The binder covered a mostly helical face of ferredoxin, where glutamates and arginines lay close together among alanines and glutamines.

Target sequence: MANQQFEECIDACAACAVACSYCATECLKESNPENLVKCIQLDLECAAICRSAAEVMSLGSRFSAHFCRICADACHACAQECERHAEMGMEHCRLCAEACRQCARVCEQMATSV

Starting antibody Fv: VH: QVQLQESGPGLVKPSETLSLTCTVSGFSLSKYNLHWVRQAPGKGLEWLGVIYYNGKTKYNTPFTSRLTISVDTSKNQFSLKLSSVTAADTAVYYCARDFDLTLSHWGQGTLVTVSS VL: EIVLTQSPDFQSVTPKEKVTITCRASQSVFNWLHWYQQKPDQSPKLLIKHANELASGIPSRFSGSGSGTDFTLTINSLEAEDAATYYCQQDLRSPFTFGQGTKLEIK

Modelled complex:
């Protein structure tokens, strides 16, 4: 029951975790990665939180709503930072920002539909 | 440079199908979500629907039976078809691309009048 | 469906003054509330995203605040080019909806 209730959020968190991990490693390959330190840090934090959230929700945990909230917050912060770099043409940052915003939206949709 | 431009007939008869095309440049249609929004003369904005880059669509509730949004990547175009139109469908129609899930880039709009 | 109600519908203001426009949602949209500016005979333009984030290229005199159900767009030191209609919009839930608009004119 609880796993089915969170299915869309689980999928979005999993996709976000992958996108953030990819973005972090691609940021390290840029010519001036020192300009991306905040982006890389937020990518790594968001990936860890989203991965944990997807697992906790898959288990049907009583903590699912708390992880959903934390995941949404982390995703908003990550997306805001990645958007700055996406506007300069960094495709990996664009993909990460979109995945993070989608994950945050789905998590917040779930919070309002109980 | 991102650009979107609506095109189609300015006049459509009642009960017929309104068909509009949005031609894009400066980005890949396969990587962005694409929206249609309309504005009746002297009125506010009304969201019609979106096609996500994975092909999934969502339509505003009153339009679910009449509205189709589709993409033709080979022509750099996406389109709107609205069937069974009435005078209430007279509006300026905008295409828009989202960025960060917000409508950051808009076409110039095209007026469509539904009249005999 | 989430209804967005703006206030006021119309405001006539003096240049250099501070202008405040409000948007109230019928249920919480968290921060999934965006502001658009539309000048006569032009397309809408994104001003504020996610309640308080200034869109690219938008002057710093524009700002947004609020969360949940109550949101505010503020224009500090109004300029003549700010005469337009302003719309709030939510995209937390489909169907995505706009407020009815606030028309701003310069005295």
């Amino acid at each position: 029951m609880a796993n089915q209730q969170f299915e869309e959020c689980i999928d979005a968190c999993a996709a976000c975790a992958v996108a953030c991990s990819y973005c972090a490693t691609e940021c390290l390959k840029e010519s001036n990665p020192e300009n991306l330190v905040k982006c890389i840090q937020l990518d790594l934090e968001c990936a860890a939180i989203c991965r944990s959230a997807a697992e906790v929700m898959s288990l049907g945990s009583r903590f699912s709503a708390h992880f959903c909230r934390i995941c949404a917050d982390a995703c908003h912060a990550c997306a805001q930072e990645c958007e700055r770099h996406a506007e300069m043409g960094m495709e990996h940052c664009r993909l990460c920002a979109e995945a993070c915003r989608q994950c945050a939206r789905v998590c917040e949709q779930m919070a309002t539909s109980v | 440079q991102v650009q979107l431009q609506e095109s189609g007939p300015g006049l459509v008869k009642p009960s017929e199908t309104l068909s509009l095309t949005c031609t894009v440049s400066g980005f890949s249609l396969s990587k962005y979500n694409l929206h249609w929004v309309r504005q009746a003369p002297g009125k506010g904005l009304e969201w019609l629907g979106v096609i996500y880059y994975n092909g999934k669509t969502k339509y505003n509730t009153p339009f679910t039976s009449r509205l189709t949004i589709s993409v033709d990547t080979s022509k750099n175009q996406f389109s709107l078809k609205l069937s069974s139109v009435t005078a209430a469908d007279t509006a300026v129609y905008y295409c828009a691309r989202d960025f960060d899930l917000t409508l950051s880039h808009w076409g110039q709009g095209t007026l469509v009048t539904v009249s005999s | 469906e989430i209804v967005l109600t703006q206030s006021p519908d119309f405001q006539s203001v003096t240049p250099k003054e501070k202008v405040t426009i409000t948007c109230r949602a019928s249920q919480s949209v968290f921060n999934w509330l965006h502001w658009y500016q539309q000048k006569p005979d032009q397309s809408p333009k994104l001003l504020i995203k996610h309640a308080n984030e200034l869109a690219s290229g938008i002057p710093s005199r524009f700002s947004g605040s609020g969360s949940g159900t109550d949101f505010t767009l503020t224009i500090n030191s109004l300029e003549a080019e700010d005469a337009a209609t302003y719309y709030c919009q939510q995209d937390l839930r489909s169907p995505f909806t706009f407020g009815q608009g606030t028309k701003l004119e310069i005295k």

All structures and outcomes came from computational prediction, and none was measured. Residues are numbered sequentially along each chain. Binder residues are marked heavy or light, and the rest belong to the target. Each design was compared with the parent sequence, meaning the best one up to that point.

## Design 1: light W32->K

Light W32->K was expected to weaken binding greatly. In CDR-L1, the tryptophan lay against target H76, R101, A104 and R105 and hydrogen-bonded to E108. Lysine gave no reliable complex, probably because a flexible chain could not replace the broad ring.

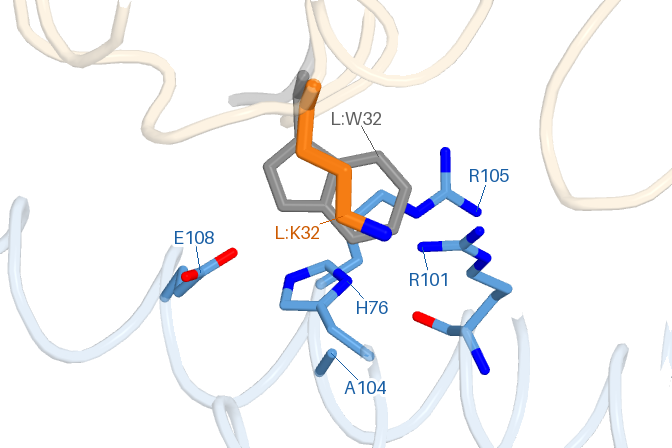
Light W32->K laid onto the parent pose, with the old side chain gray, the new one orange and target H76, R101, A104, R105 and E108 blue. These views use one predicted model apiece and draw its polar contacts as dashes; the text goes by what most predictions agree on, which may be fewer bonds.

## Design 2: heavy Y52->F

Applied to the parent sequence, heavy Y52->F strongly disfavored predicted binding. This CDR-H2 tyrosine only grazed target R105, yet without its hydroxyl the binder could not be placed with confidence. So slight a contact did not explain the loss.

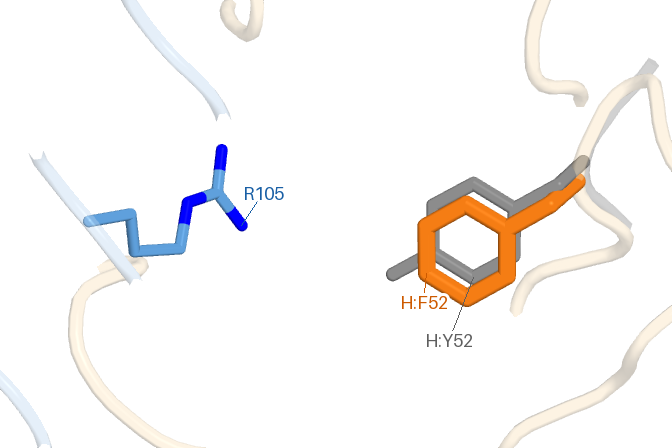
Heavy Y52->F with target R105.

## Design 3: heavy Y52->L

With heavy Y52->L, the binder was predicted to grip the target far worse. Leucine removed both ring and hydroxyl and left the binding mode uncertain. The intact tyrosine may have supported the shape of the loop.

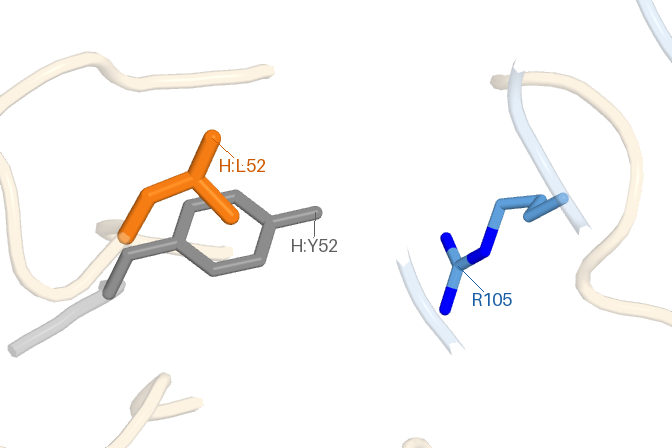
Heavy Y52->L with target R105.

## Design 4: heavy Y32->E

Heavy Y32->E was expected to weaken binding sharply. The CDR-H1 tyrosine both packed against target R94 and hydrogen-bonded to it. Glutamate could in principle pair with arginine, but no dependable pose emerged, suggesting that opposite charge was no substitute for the ring.

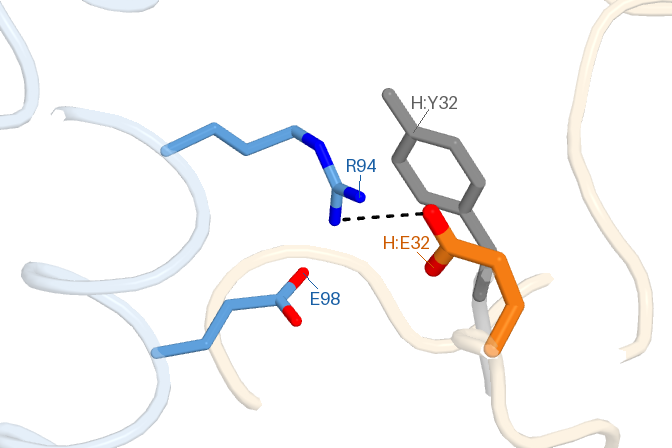
Heavy Y32->E with target R94 and E98.

## Design 5: light E53->Y

In the parent sequence, light E53->Y disfavored modelled binding. The CDR-L2 glutamate touched target Q80 and formed a salt bridge with R101, whereas tyrosine kept only the Q80 contact. The bridge apparently outweighed any repulsion between the glutamate and nearby target E83.

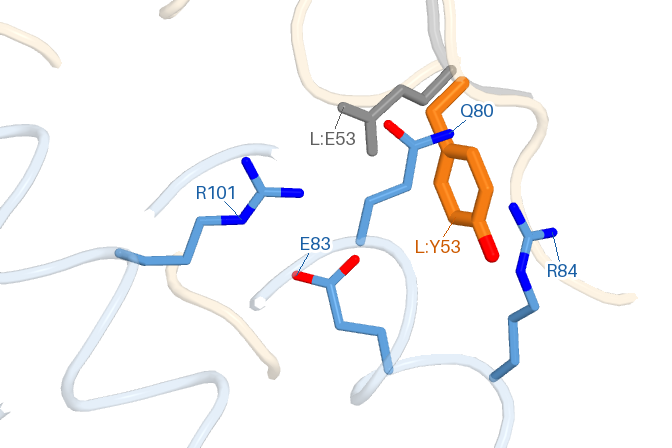
Light E53->Y with target Q80, E83, R84 and R101.

## Design 6: light W32->F

With light W32->F, the computed grip was far worse, and no convincing complex formed. Phenylalanine is aromatic, but it is smaller than tryptophan and lacks the ring NH that bonded to target E108. Either difference could have mattered.

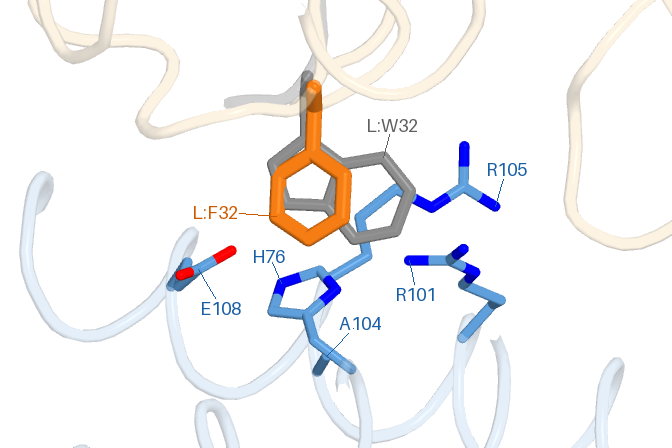
Light W32->F laid onto the parent pose, with target H76, R101, A104, R105 and E108.

## Design 7: heavy Y53->H

Heavy Y53->H was expected to improve binding and was carried forward. The CDR-H2 tyrosine had scarcely reached target E98, while histidine hydrogen-bonded to it. The gain could have come from that bond or from removing a bulky ring that contributed little.

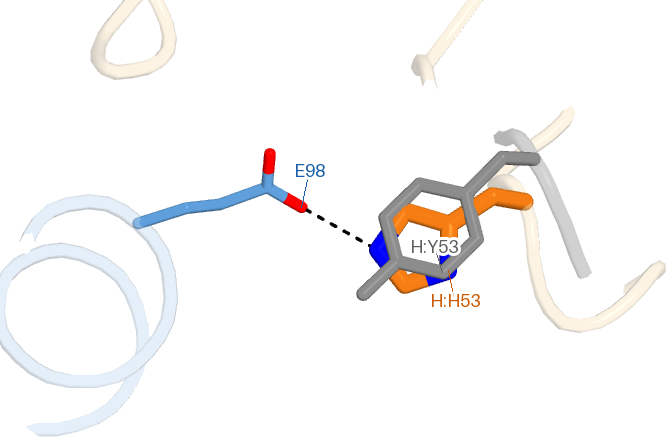
Heavy Y53->H with target E98.

## Design 8: heavy H53->S

Applied to the new parent sequence, heavy H53->S was roughly neutral for predicted binding, so histidine stayed. Serine made no consistent target contact, and an unfavorable approach between heavy D98 and target E98 also disappeared. That relief may have offset the lost hydrogen bond, or being smaller than tyrosine may have been what counted.

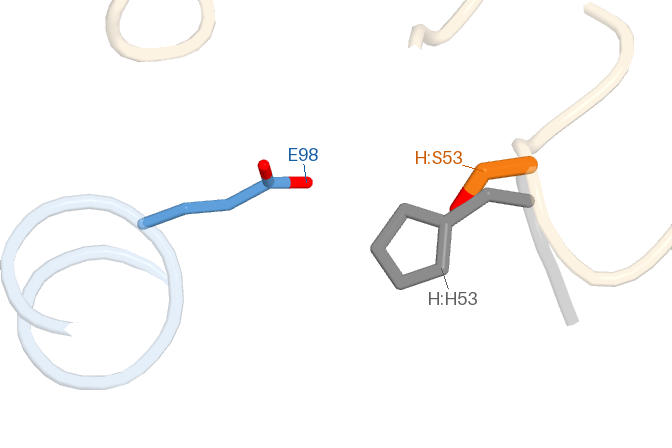
Heavy H53->S with target E98.

## Design 9: light W32->Q

With light W32->Q, the binder was modelled to hold the target far less well. Glutamine can donate a hydrogen bond, as tryptophan did to target E108, but it yielded no trustworthy pose. A donor without the large ring seemed insufficient.

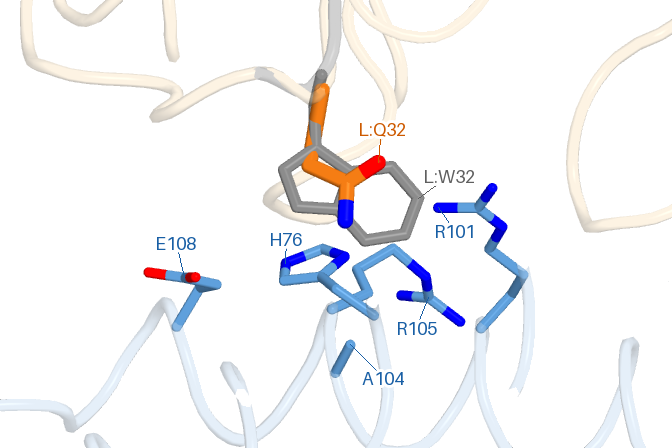
Light W32->Q with target H76, R101, A104, R105 and E108.

## Design 10: heavy L101->D

Heavy L101->D was expected to weaken binding severely. The CDR-H3 leucine rested against target E98, R101 and Q102, and with aspartate the binder had no settled position. The mutation probably sacrificed nonpolar packing while placing a negative charge beside E98.

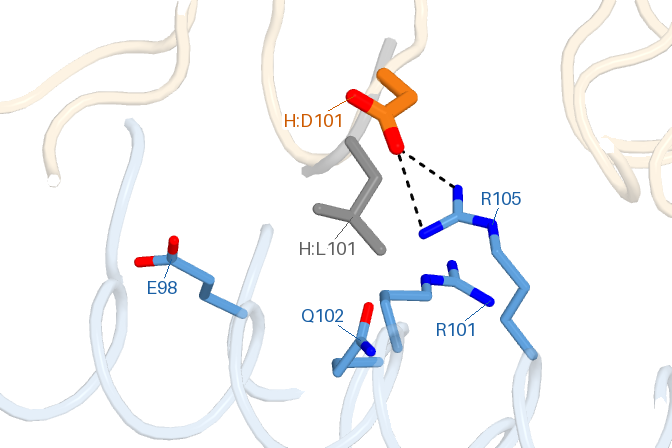
Heavy L101->D with target E98, R101, Q102 and R105.

## Design 11: light F30->R

Introduced into the parent sequence, light F30->R favored predicted binding and was retained. The CDR-L1 phenylalanine had lain against target E108 and T112. Arginine gave up T112 but kept the E108 packing and added a salt bridge to it, while heavy L101 lost its contact with target E98. A positive side chain likely suited this acidic spot better than a nonpolar ring.

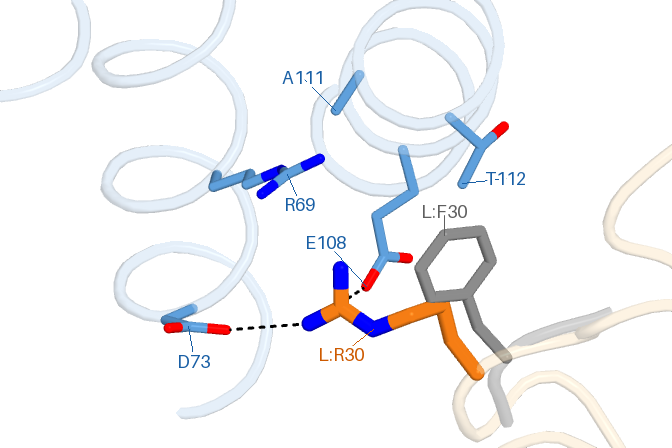
Light F30->R with target R69, D73, E108, A111 and T112.

## Design 12: light W32->E

With light W32->E, the predicted grip was far worse, and the complex was poorly defined. Glutamate presumably lost the tryptophan's packing and repelled target E108, despite the positive R101 and R105 nearby.

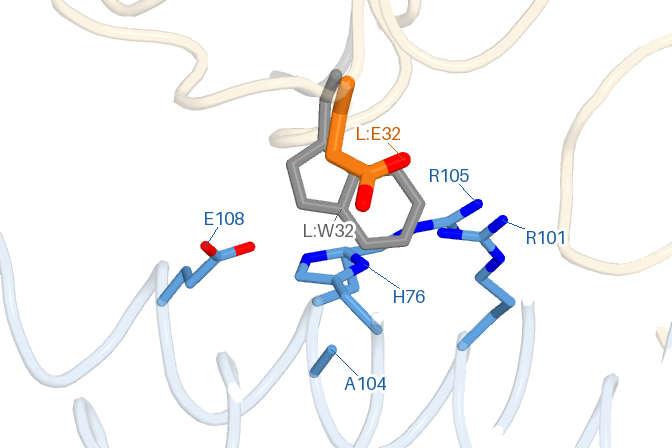
Light W32->E laid onto the parent pose, with target H76, R101, A104, R105 and E108.

## Design 13: light N31->H

Light N31->H was expected to weaken binding. The CDR-L1 asparagine only brushed target H76 and E108, whereas histidine packed against H76 and hydrogen-bonded to it. Elsewhere, heavy D100 lost contact with target A97, so the local gain may have cost some fit at CDR-H3.

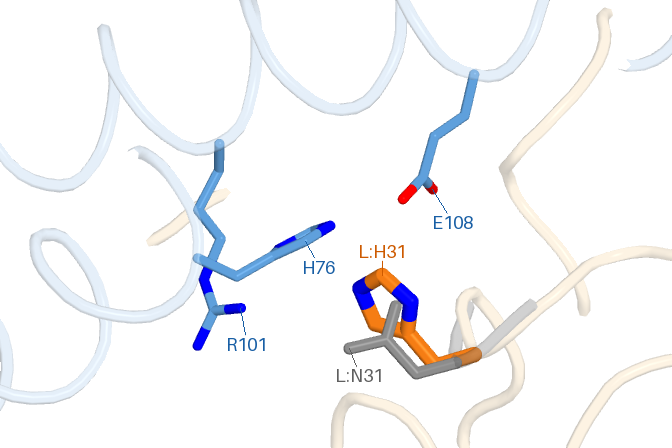
Light N31->H with target H76, R101 and E108.

## Design 14: heavy D100->T

Applied to the parent sequence, heavy D100->T strongly favored computed binding and was kept. The CDR-H3 aspartate had touched target E83 and A97 and bonded to the E98 backbone, but its charge sat close to that of E83. Threonine hydrogen-bonded to E83 and packed against E83, A97 and E98, and heavy L101 regained its E98 contact. Exchanging repulsion for a compact neutral donor probably drove the gain.

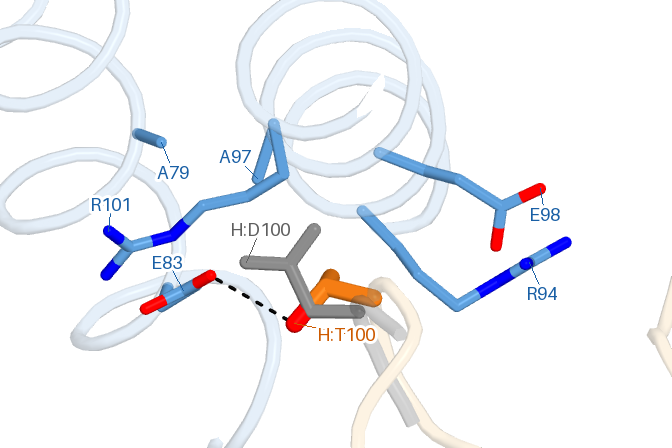
Heavy D100->T with target A79, E83, R94, A97, E98 and R101.

## Design 15: heavy T100->N

With heavy T100->N, the binder was predicted to grip the target worse. Asparagine preserved the threonine's contacts and added a hydrogen bond to the backbone of target E98. However, E98 lost its hydrogen bond with heavy N33 and its packing with heavy L101, suggesting that the longer side chain disturbed its surroundings.

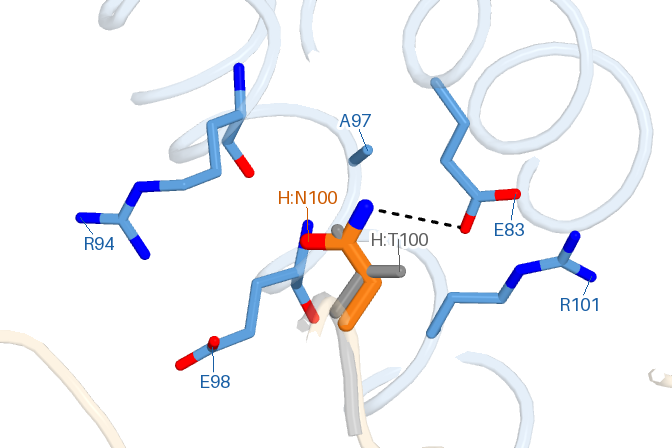
Heavy T100->N with target E83, R94, A97, E98 and R101.

## Design 16: light R30->K

Light R30->K was expected to leave binding about as it was, and arginine remained. Lysine still lay against target E108 but lost both the salt bridge and the close approach to positively charged target R69. These changes may have cancelled out.

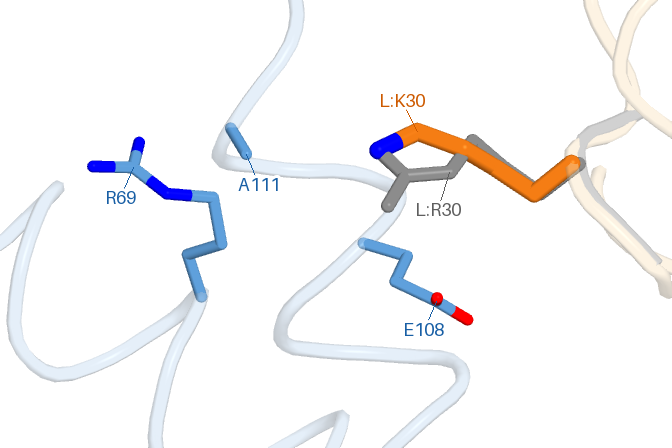
Light R30->K with target R69, E108 and A111.

## Design 17: heavy F99->M

In the parent sequence, heavy F99->M was predicted to be about binding-neutral and was not adopted. The CDR-H3 phenylalanine covered target A86, E87 and R94. Methionine retained A86 and R94, and light N31 gained a hydrogen bond to target H76. Nonpolar bulk seemed to matter more here than aromaticity.

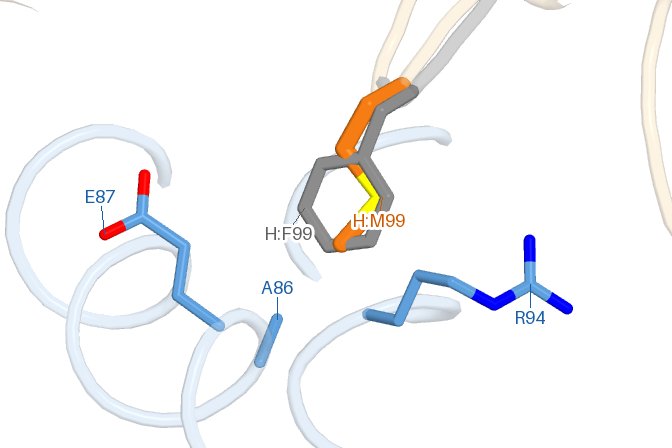
Heavy F99->M with target A86, E87 and R94.

## Design 18: light W32->R

With light W32->R, the modelled grip was far worse. Arginine merely skimmed target R101, losing the tryptophan's broad packing and its bond to E108. Repulsion from target R101 and R105 may have added to the cost of removing the ring.

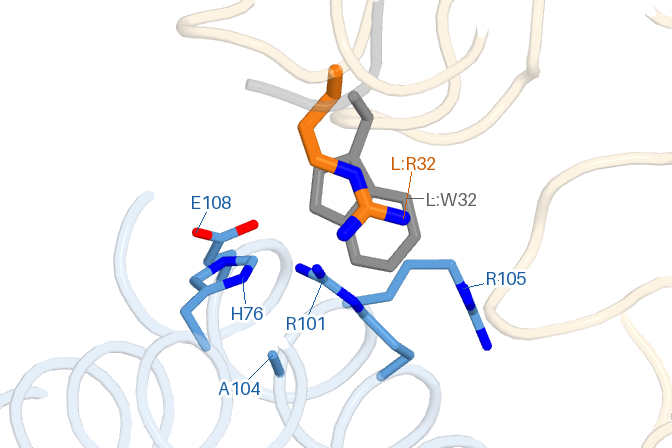
Light W32->R with target H76, R101, A104, R105 and E108.

## The resulting sequence and its interface

Design 14 ranked highest, combining heavy Y53->H + light F30->R + heavy D100->T. Its predicted binding was far better than that of the starting Fv, and its interface was modelled with confidence.

Final sequence: VH: QVQLQESGPGLVKPSETLSLTCTVSGFSLSKYNLHWVRQAPGKGLEWLGVIYHNGKTKYNTPFTSRLTISVDTSKNQFSLKLSSVTAADTAVYYCARDFTLTLSHWGQGTLVTVSS VL: EIVLTQSPDFQSVTPKEKVTITCRASQSVRNWLHWYQQKPDQSPKLLIKHANELASGIPSRFSGSGSGTDFTLTINSLEAEDAATYYCQQDLRSPFTFGQGTKLEIK

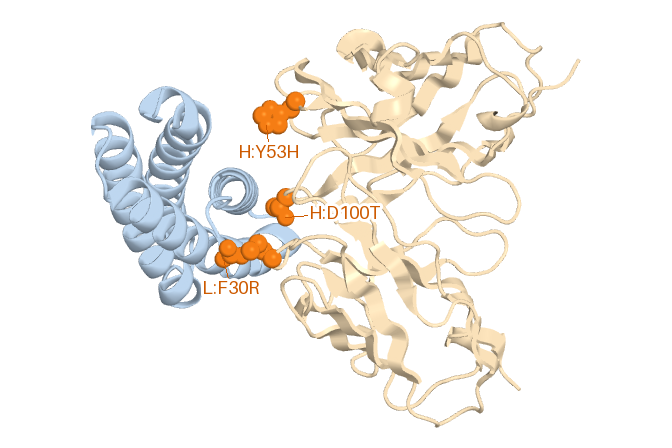
The whole final complex, with the target pale blue, the binder pale orange and side chains that differ from the start as orange spheres.

The predictions favored tryptophan at light 32, spanning target H76, R101, A104 and R105 and bonding to E108. Every replacement tried there, whether aromatic, polar or charged, fared far worse. They also favored heavy Y32 against target R94, heavy L101 against target E98, R101 and Q102, and light E53 paired with target R101. Heavy Y52 was preferred too, although its contacts did not show why.

Near the target's glutamates, the predictions favored a compact neutral donor, threonine, at heavy 100, arginine or lysine at light 30, and histidine or serine at heavy 53. Heavy 99 accepted either phenylalanine or methionine. They disfavored acidic side chains at heavy 32, 100 and 101, as well as histidine at light 31 and asparagine at heavy 100, each of which added a local hydrogen bond while contacts elsewhere were lost.